# An antibody Fv against a cyanobacterial ferredoxin domain

The starting design is an antibody Fv set against the strands and neighboring loops of a (2Fe-2S) ferredoxin domain-containing protein from Cyanophyceae. Nothing here was measured: structures and binding outcomes alike are a model's predictions.

Target: MVENSQVERRLLVCQNRTCRKQGSAKILAAFQAFDTPNIAVEKSGCLGQCGNGPMVLVLPEEIWYSHVHIDKVSAVVEKHLLGGVPVKKMLYS

Starting design: VH: QVQLQESGPGLVKPSQTLSLTCSFSGFSLSEKDMGVGWIRQPSGKGLEWLAHIFWDDGKSYNPSLKSRLTISKDTSKNQVSLKITSVTAADTAVYFCAHEIYLRGRPEYWGQGTLVTVSS VL: DIQMTQSTSSLSASVGDRVTITCRASQSVFYNLNWYQQKPGKAVKLLIYYTSYLHSGVPSRFSGSGSGTDYTLTISSLQQEDFATYFCQQGEDLPYTFGQGTKLEIK

Backbone model:
Amino acid sequence: MVENSQVERRLLVCQNRTCRKQGSAKILAAFQAFDTPNIAVEKSGCLGQCGNGPMVLVLPEEIWYSHVHIDKVSAVVEKHLLGGVPVKKMLYS
Amino acid sequence: QVQLQESGPGLVKPSQTLSLTCSFSGFSLSEKDMGVGWIRQPSGKGLEWLAHIFWDDGKSYNPSLKSRLTISKDTSKNQVSLKITSVTAADTAVYFCAHEIYLRGRPEYWGQGTLVTVSS
Amino acid sequence: DIQMTQSTSSLSASVGDRVTITCRASQSVFYNLNWYQQKPGKAVKLLIYYTSYLHSGVPSRFSGSGSGTDYTLTISSLQQEDFATYFCQQGEDLPYTFGQGTKLEIK
């Protein structure tokens, strides 16, 4: 269980075809560029919600963000991943 | 404390319609993202997801049974119903209802199940 | 439909053993892989969600791992109450689908 001993949290960025058309490959790369050693940044599916993309899921709390464009990435990292407080206005509704 | 309980007829004759009711507590379908799903298990076989319904009346059905399934809710009674038309022996199973939360992709809390036997 | 395969249908073990149960998906399920415990006459219990996160009240001897198409459930020190059937389930695409189950029996 090397992954579990090294990483307790995950941030998943949808890489399904529709989300990639909305720029999610750049969003995945942007999240991966931050130094967050206790948070694994990985690919995911969107559970059928690609139309609201780019979609991002934070685990274990299971918080979905929608419309996560490049200008929003730092807010998610700083406020939620590092600061522990979900960015309420970005939550998928 | 989320709790769910299934009720059904026990025995149904072939070609008839099977009607099931899920009664639940600990959440309401007036609450955003709340849902109920149905899963069945034929004797000695695996689990088969059938359908779910969410607070906004959004519904999905397993394509393998879609034309025979109808799911509906009564929010004020905390009940969800499932109907399966034109039953055969293949529909003999234990039927479970379960709480689902939108976008989580899983039955989270389950009832104990109710056995339905299709027999002539 | 995404097909879920548990290659072992039955597995015998003793109290105190480490047990590993495997699950394979016909395509990637992107960590949306859940594990359940079923005992006769009892409600099915969710054990692990999204590959590795313990559901509320689940003992820490249960753990999960995997990625892509290959996932595992591990019980680090088997207890008497753990003898049951275990199912994996993918939540990535509808219809949700389950493995056929692995029955864990007392040896």

Binder residues are marked HC (heavy chain) or LC (light chain), and unmarked residues are the target's. Numbering is sequential along each chain.

In CDR-H3, HC Leu103 nestles among Leu47, Gln49, Trp64 and Tyr92, while HC Arg104 and HC Arg106 form salt bridges with Glu62. LC Tyr50 covers the hydrophobic strand residues Leu12, Leu57 and Leu59. LC Phe30 rests on Ser44, and LC Ser52 and LC Tyr53 hydrogen-bond to Arg10.

## Around the target's Gly45–Gln49 loop

Round 1, HC p.Gly58Asn + LC p.Asn32Asp, is a large predicted loss. HC Gly58 has no stable contact, and LC Asn32 only grazes Leu47. A charge beside that leucine may be costly, but the variant cannot be placed reliably, so the cause stays open.

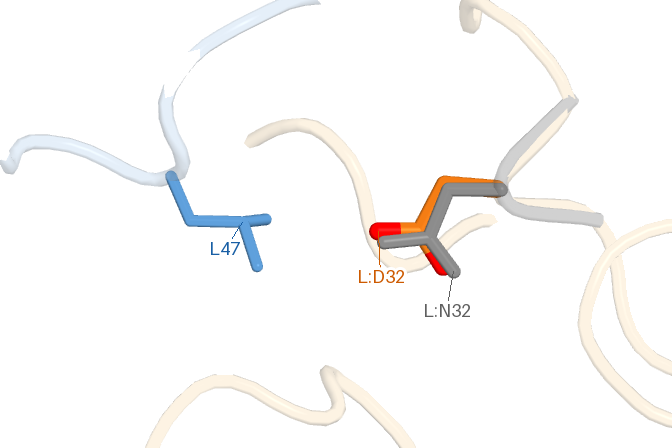
LC p.Asn32Asp is overlaid on the earlier pose near Leu47, with the old side chain gray, the new one orange and the target blue. Here and below, any dashes link polar atoms that lie close in one sampled model; the text counts only contacts that most of the models share.

In round 2, HC p.Leu103Phe + HC p.Arg104Tyr + HC p.Arg106Lys is strongly disfavored by the calculation. No dependable pose emerges. Tyrosine cannot replace arginine's salt bridge to Glu62, and phenylalanine may fit the leucine's niche poorly.

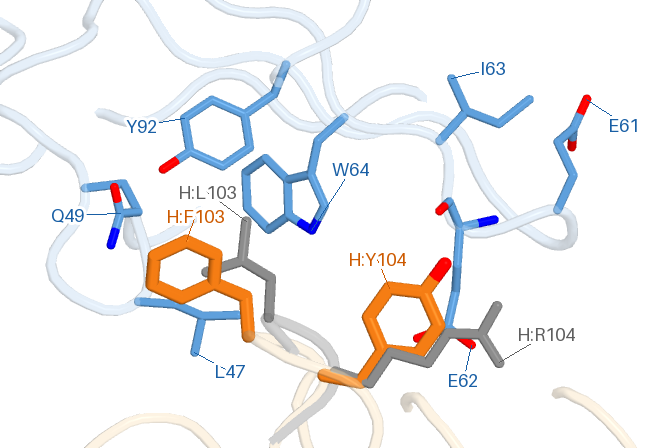
HC p.Leu103Phe + HC p.Arg104Tyr is overlaid on the earlier pose near Glu62, Trp64 and Tyr92.

Round 3, LC p.Phe30Tyr + LC p.Ser52Ala + LC p.Glu92Gln, brings a predicted gain and becomes the running best. LC Tyr30 reaches Gly45 as well as Ser44. LC Gln92 hydrogen-bonds to the Cys46 backbone, which the glutamate only brushed; unlike a carboxylate, an amide can donate such a bond. These additions, with new contacts to Asn4, may outweigh the hydrogen bonds given up at Arg10 and Trp64. HC Leu103 also shifts its packing from Leu47 to Gly48.

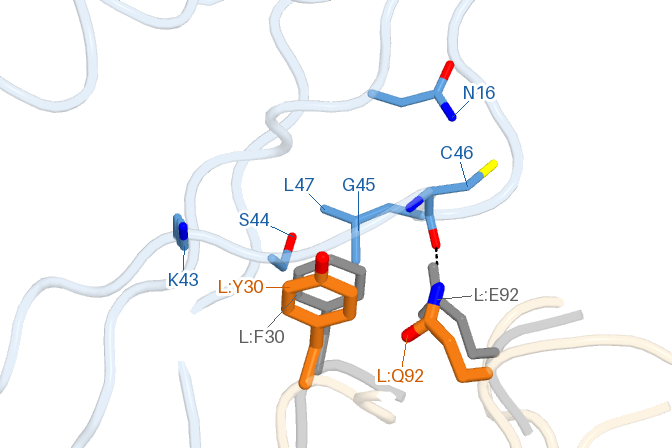
LC p.Phe30Tyr + LC p.Glu92Gln is shown beside Ser44, Gly45 and Cys46.

Round 4 tries LC p.Tyr30Leu + LC p.Tyr50Ile, for a large predicted loss. The model finds no convincing pose without the rings that covered Ser44, Gly45 and the Leu12 patch. Both replacements are hydrophobic, which suggests that shape and reach matter too.

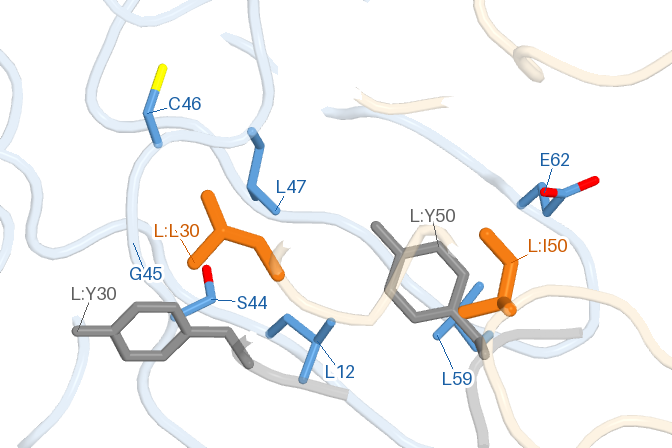
LC p.Tyr30Leu + LC p.Tyr50Ile appears with Leu12, Ser44, Gly45 and Leu59.

In round 5, HC p.Gly105Lys + LC p.Tyr30Ser is favored by the calculation and carried forward. Where glycine made no lasting contact, HC Lys105 reaches the Cys46 backbone with a hydrogen bond. LC Ser30 stays on Ser44 and bonds to the Gly45 backbone. Either could help, since this glycine-rich loop seems to leave its backbone open to polar partners.

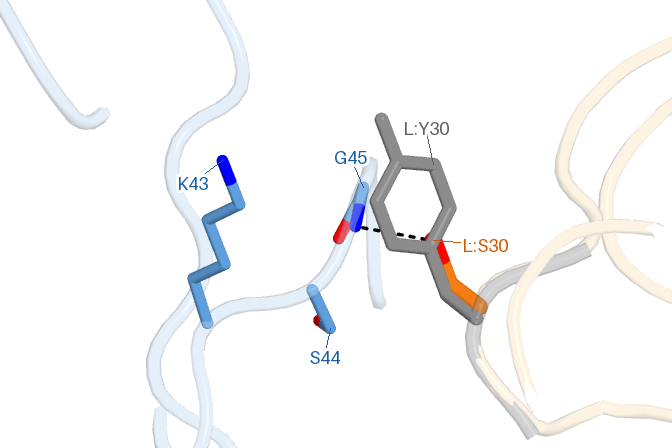
LC p.Tyr30Ser is shown with Lys43, Ser44 and Gly45.

## The Trp64–Tyr92 patch and the light-chain rim

Round 6, HC p.Ile101Arg + HC p.Leu103Gly + LC p.Ser30Phe, gives a predicted loss. Glycine surrenders the leucine's packing against Gly48, Trp64 and Tyr92, and LC Phe30 touches Gly45 without bonding to it. Neither residue at HC 101 engages the target steadily.

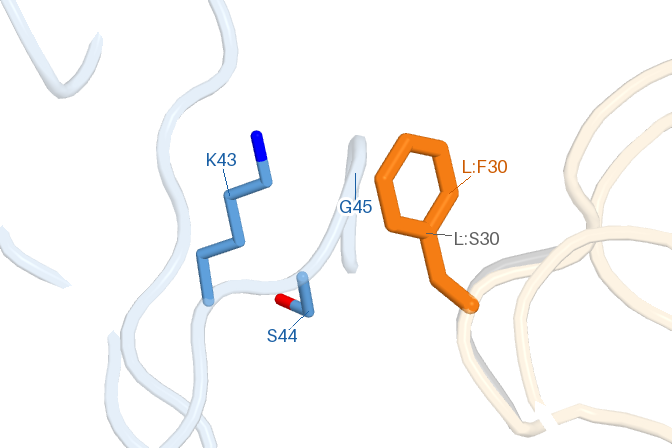
LC p.Ser30Phe sits beside Lys43, Ser44 and Gly45.

Round 7 pairs HC p.Leu103Arg + LC p.Ala52Ser and is disfavored by the calculation. The arginine adds a hydrogen bond to the Tyr92 backbone, and the serine regains one to Arg10. However, heavy-chain packing thins at Gly48, Trp64, Tyr92 and Ser93, which may cost more than those bonds return.

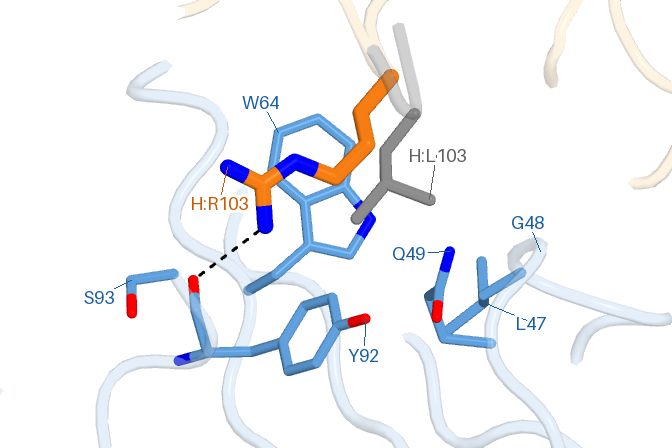
HC p.Leu103Arg is drawn among Gly48, Trp64, Tyr92 and Ser93.

With LC p.Leu54Tyr + LC p.Ser56Asn + LC p.Gln92Leu, round 8 produces a large predicted loss. LC 54 lets go of Glu3 and Asn4, while LC 56 has no stable contact either way. The nonpolar side chain of LC Leu92 cannot keep the bond to Cys46, so two separate footholds appear weakened.

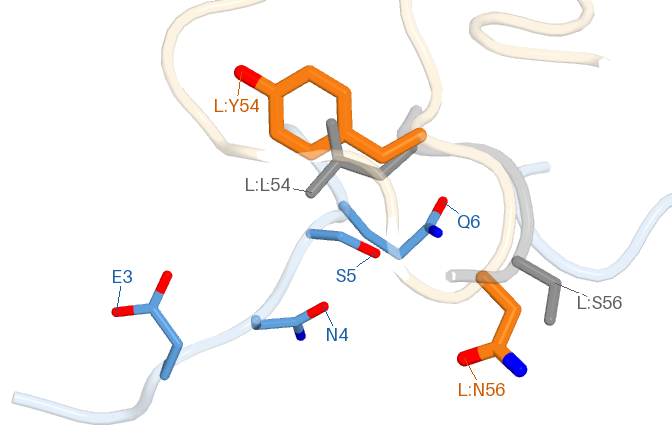
LC p.Leu54Tyr + LC p.Ser56Asn is shown with target residues Glu3 through Gln6.

Round 9, HC p.Tyr102Val + HC p.Leu103Thr + LC p.Tyr49His, is heavily disfavored by the calculation. The original HC pair covers Gly48, Gln49, Trp64 and Tyr92, and LC Tyr49 bonds to the Pro60 backbone. The shorter replacements may fall short of these partners, though no reliable pose shows it.

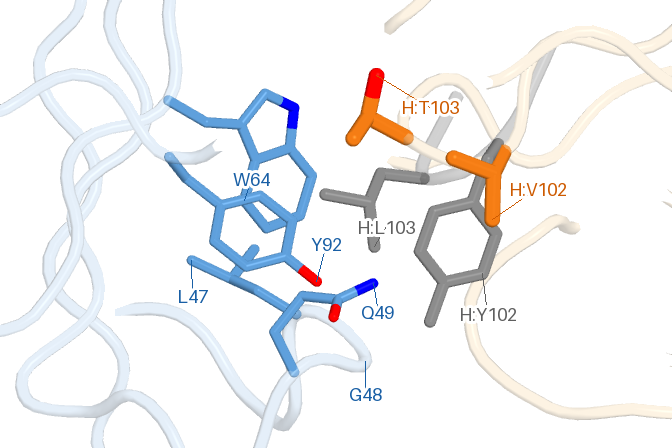
HC p.Tyr102Val + HC p.Leu103Thr appears near Gln49, Trp64 and Tyr92.

In round 10, HC p.Lys32Ser + HC p.Leu103Val yields a large predicted loss. The variant's placement is uncertain. Serine may miss the lysine's contact with Ser93, and valine, although hydrophobic, is shorter than leucine and branches closer to the backbone.

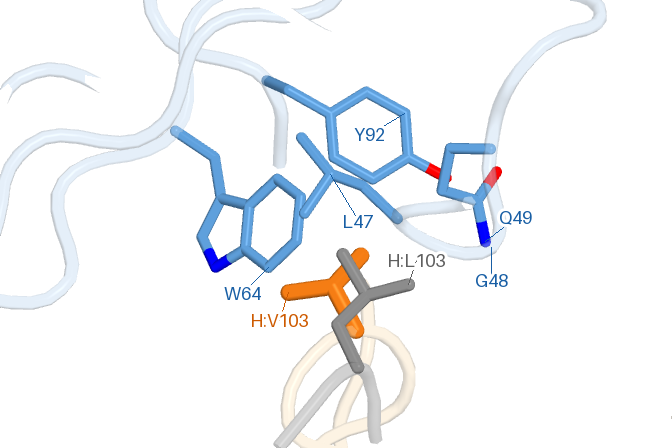
HC p.Leu103Val is shown with Gly48, Trp64 and Tyr92.

## The Cys46 backbone

Round 11, HC p.Lys105Gly + LC p.Ala52Ser + LC p.Gln92Glu, is strongly disfavored by the calculation. These reversions remove the bonds to Cys46 from both chains. LC Ser52 bonds to Arg10 and LC Glu92 to the Gly45 backbone, apparently without compensating.

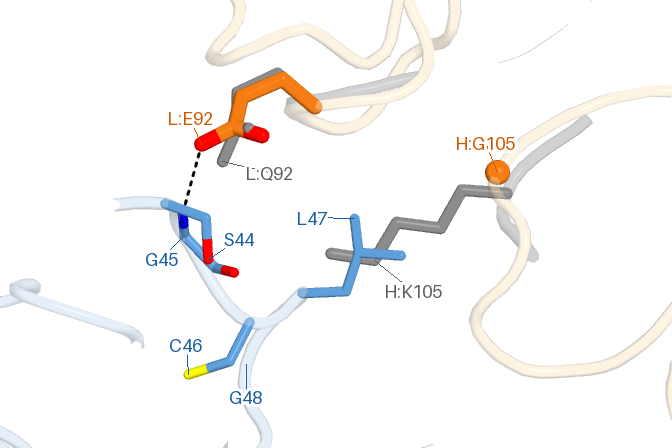
HC p.Lys105Gly + LC p.Gln92Glu lies along target residues Ser44 through Gly48.

Round 12, HC p.Lys105Arg + LC p.Gln92Glu, is roughly neutral in the calculation, and the running best stands. LC Glu92 loses its bond to Cys46, but HC Arg105 preserves the lysine's and adds packing against Leu47. Read beside round 11, this suggests that a long, positive hydrogen-bond donor suits HC 105.

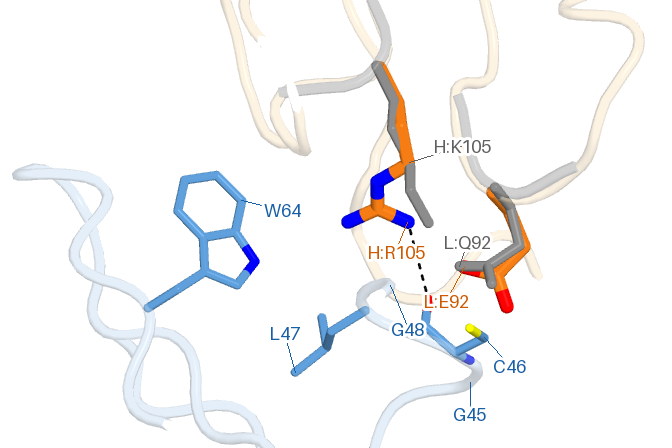
HC p.Lys105Arg + LC p.Gln92Glu is drawn with Gly45, Cys46 and Leu47.

## CDR-H3 and the light-chain aromatics

Round 13 combines HC p.Lys32His + HC p.Leu103Tyr + LC p.Tyr31Lys, and the predicted loss is large. No trustworthy pose results. Tyrosine may crowd the leucine's site, while LC Lys31 replaces a ring lying on Arg10, Leu12 and Glu42 with a flexible, charged chain.

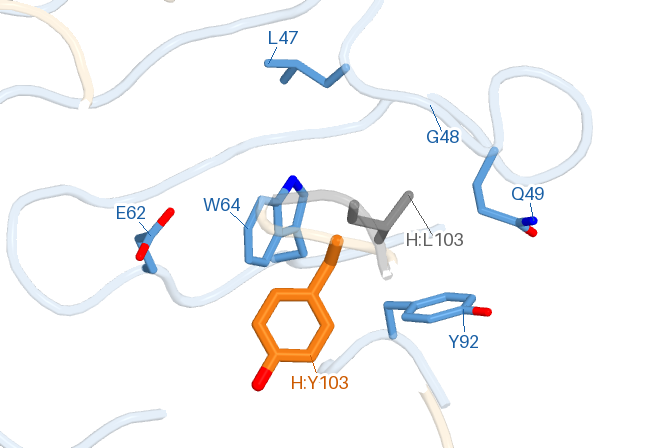
HC p.Leu103Tyr is overlaid on the earlier pose near Gly48, Trp64 and Tyr92.

Round 14 combines HC p.Ile101Tyr + HC p.Tyr102His + LC p.Ser30Tyr, a predicted gain that becomes the running best. LC Tyr30 trades serine's hydrogen bond for broader packing across Lys43, Ser44 and Gly45. HC His102 only skims Gln49 and Tyr92, which the tyrosine held, and HC 101 still lacks a stable contact. The contacts therefore explain the gain only in part.

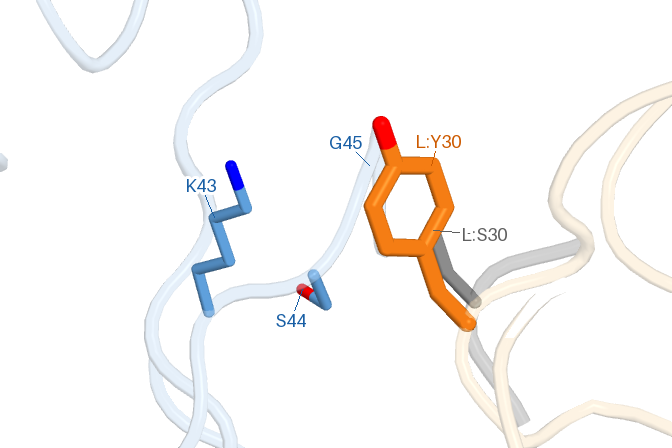
LC p.Ser30Tyr is shown against Lys43, Ser44 and Gly45.

In round 15, HC p.Leu103Gly + LC p.Tyr30Phe + LC p.Ala52Ser is sharply disfavored by the calculation. Glycine vacates the site by Trp64, and LC Phe30 no longer reaches Lys43. Renewed hydrogen bonds to Arg10 do not appear to offset the missing packing.

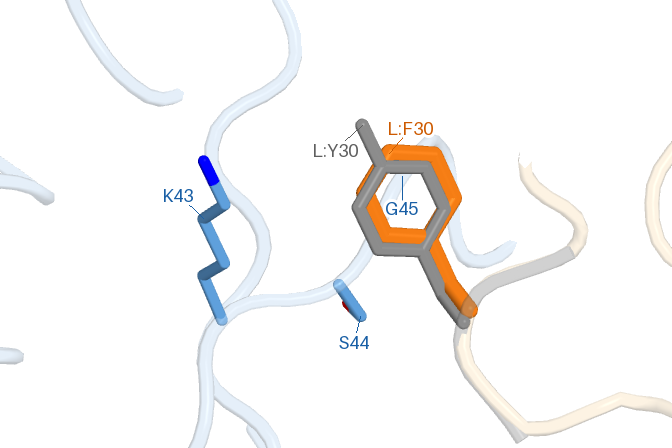
LC p.Tyr30Phe appears beside Lys43, Ser44 and Gly45.

Round 16, HC p.Leu103Gly + HC p.Arg104Asn + LC p.Tyr50Phe, is a large predicted loss. LC Phe50 still covers Leu12, Leu57 and Leu59, so the heavy chain is the likelier cause. It loses the leucine's packing, the HC Arg104 salt bridge to Glu62 and the HC Lys105 bond to Cys46.

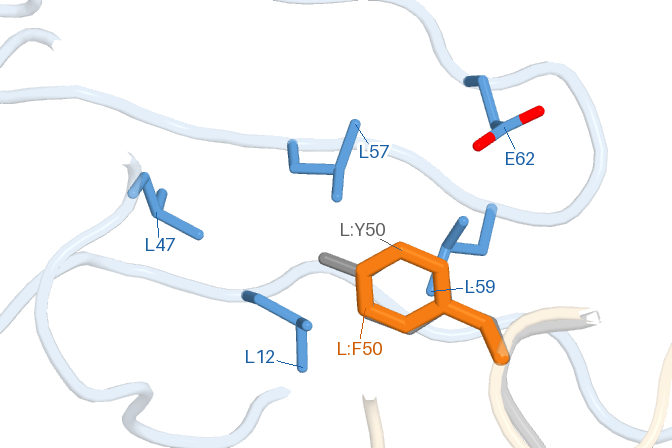
LC p.Tyr50Phe is drawn over Leu12, Leu57 and Leu59.

## The whole interface

The best design overall comes from round 14, with a confidently modelled interface and a large predicted gain over the start. It carries HC p.Ile101Tyr + HC p.Tyr102His + HC p.Gly105Lys + LC p.Phe30Tyr + LC p.Ser52Ala + LC p.Glu92Gln.

Final design: VH: QVQLQESGPGLVKPSQTLSLTCSFSGFSLSEKDMGVGWIRQPSGKGLEWLAHIFWDDGKSYNPSLKSRLTISKDTSKNQVSLKITSVTAADTAVYFCAHEYHLRKRPEYWGQGTLVTVSS VL: DIQMTQSTSSLSASVGDRVTITCRASQSVYYNLNWYQQKPGKAVKLLIYYTAYLHSGVPSRFSGSGSGTDYTLTISSLQQEDFATYFCQQGQDLPYTFGQGTKLEIK

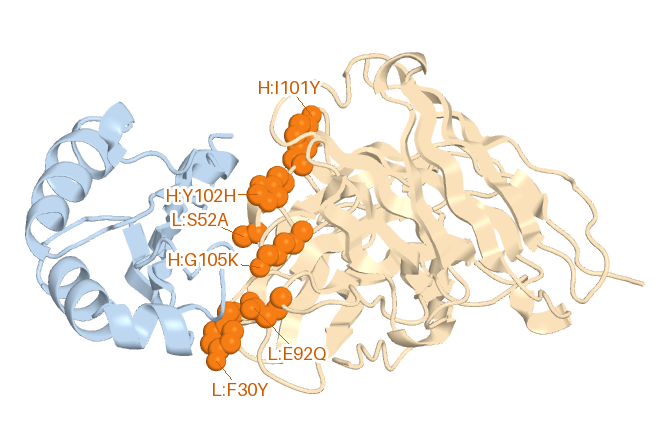
The final complex has the target in pale blue, the binder in pale orange and the side chains that differ from the start as orange spheres.

Every round changes several residues, so the preferences of individual positions are inferred. The predictions favor leucine at HC 103 against Gly48, Trp64 and Tyr92, with arginines at HC 104 and HC 106 facing Glu62. They also favor hydrogen-bond donors that reach the Cys46 backbone: lysine or perhaps arginine at HC 105, and glutamine at LC 92.

Across the strands and adjoining loops, the favored designs keep tyrosines at LC 31, LC 49, LC 50 and LC 53. At LC 30, tyrosine and serine both appear in predicted gains, and the best design has tyrosine.

The predictions argue against replacing HC Leu103, since every variant that does so is disfavored, whether the substitute is smaller, aromatic or charged. They also discourage stripping rings from the strand contacts, removing the charge at HC 104 or leaving Cys46 without a partner. Restoring LC Ser52 recovers a hydrogen bond to Arg10 but rescues no variant, so that bond seems a poor trade for the central packing and backbone contacts.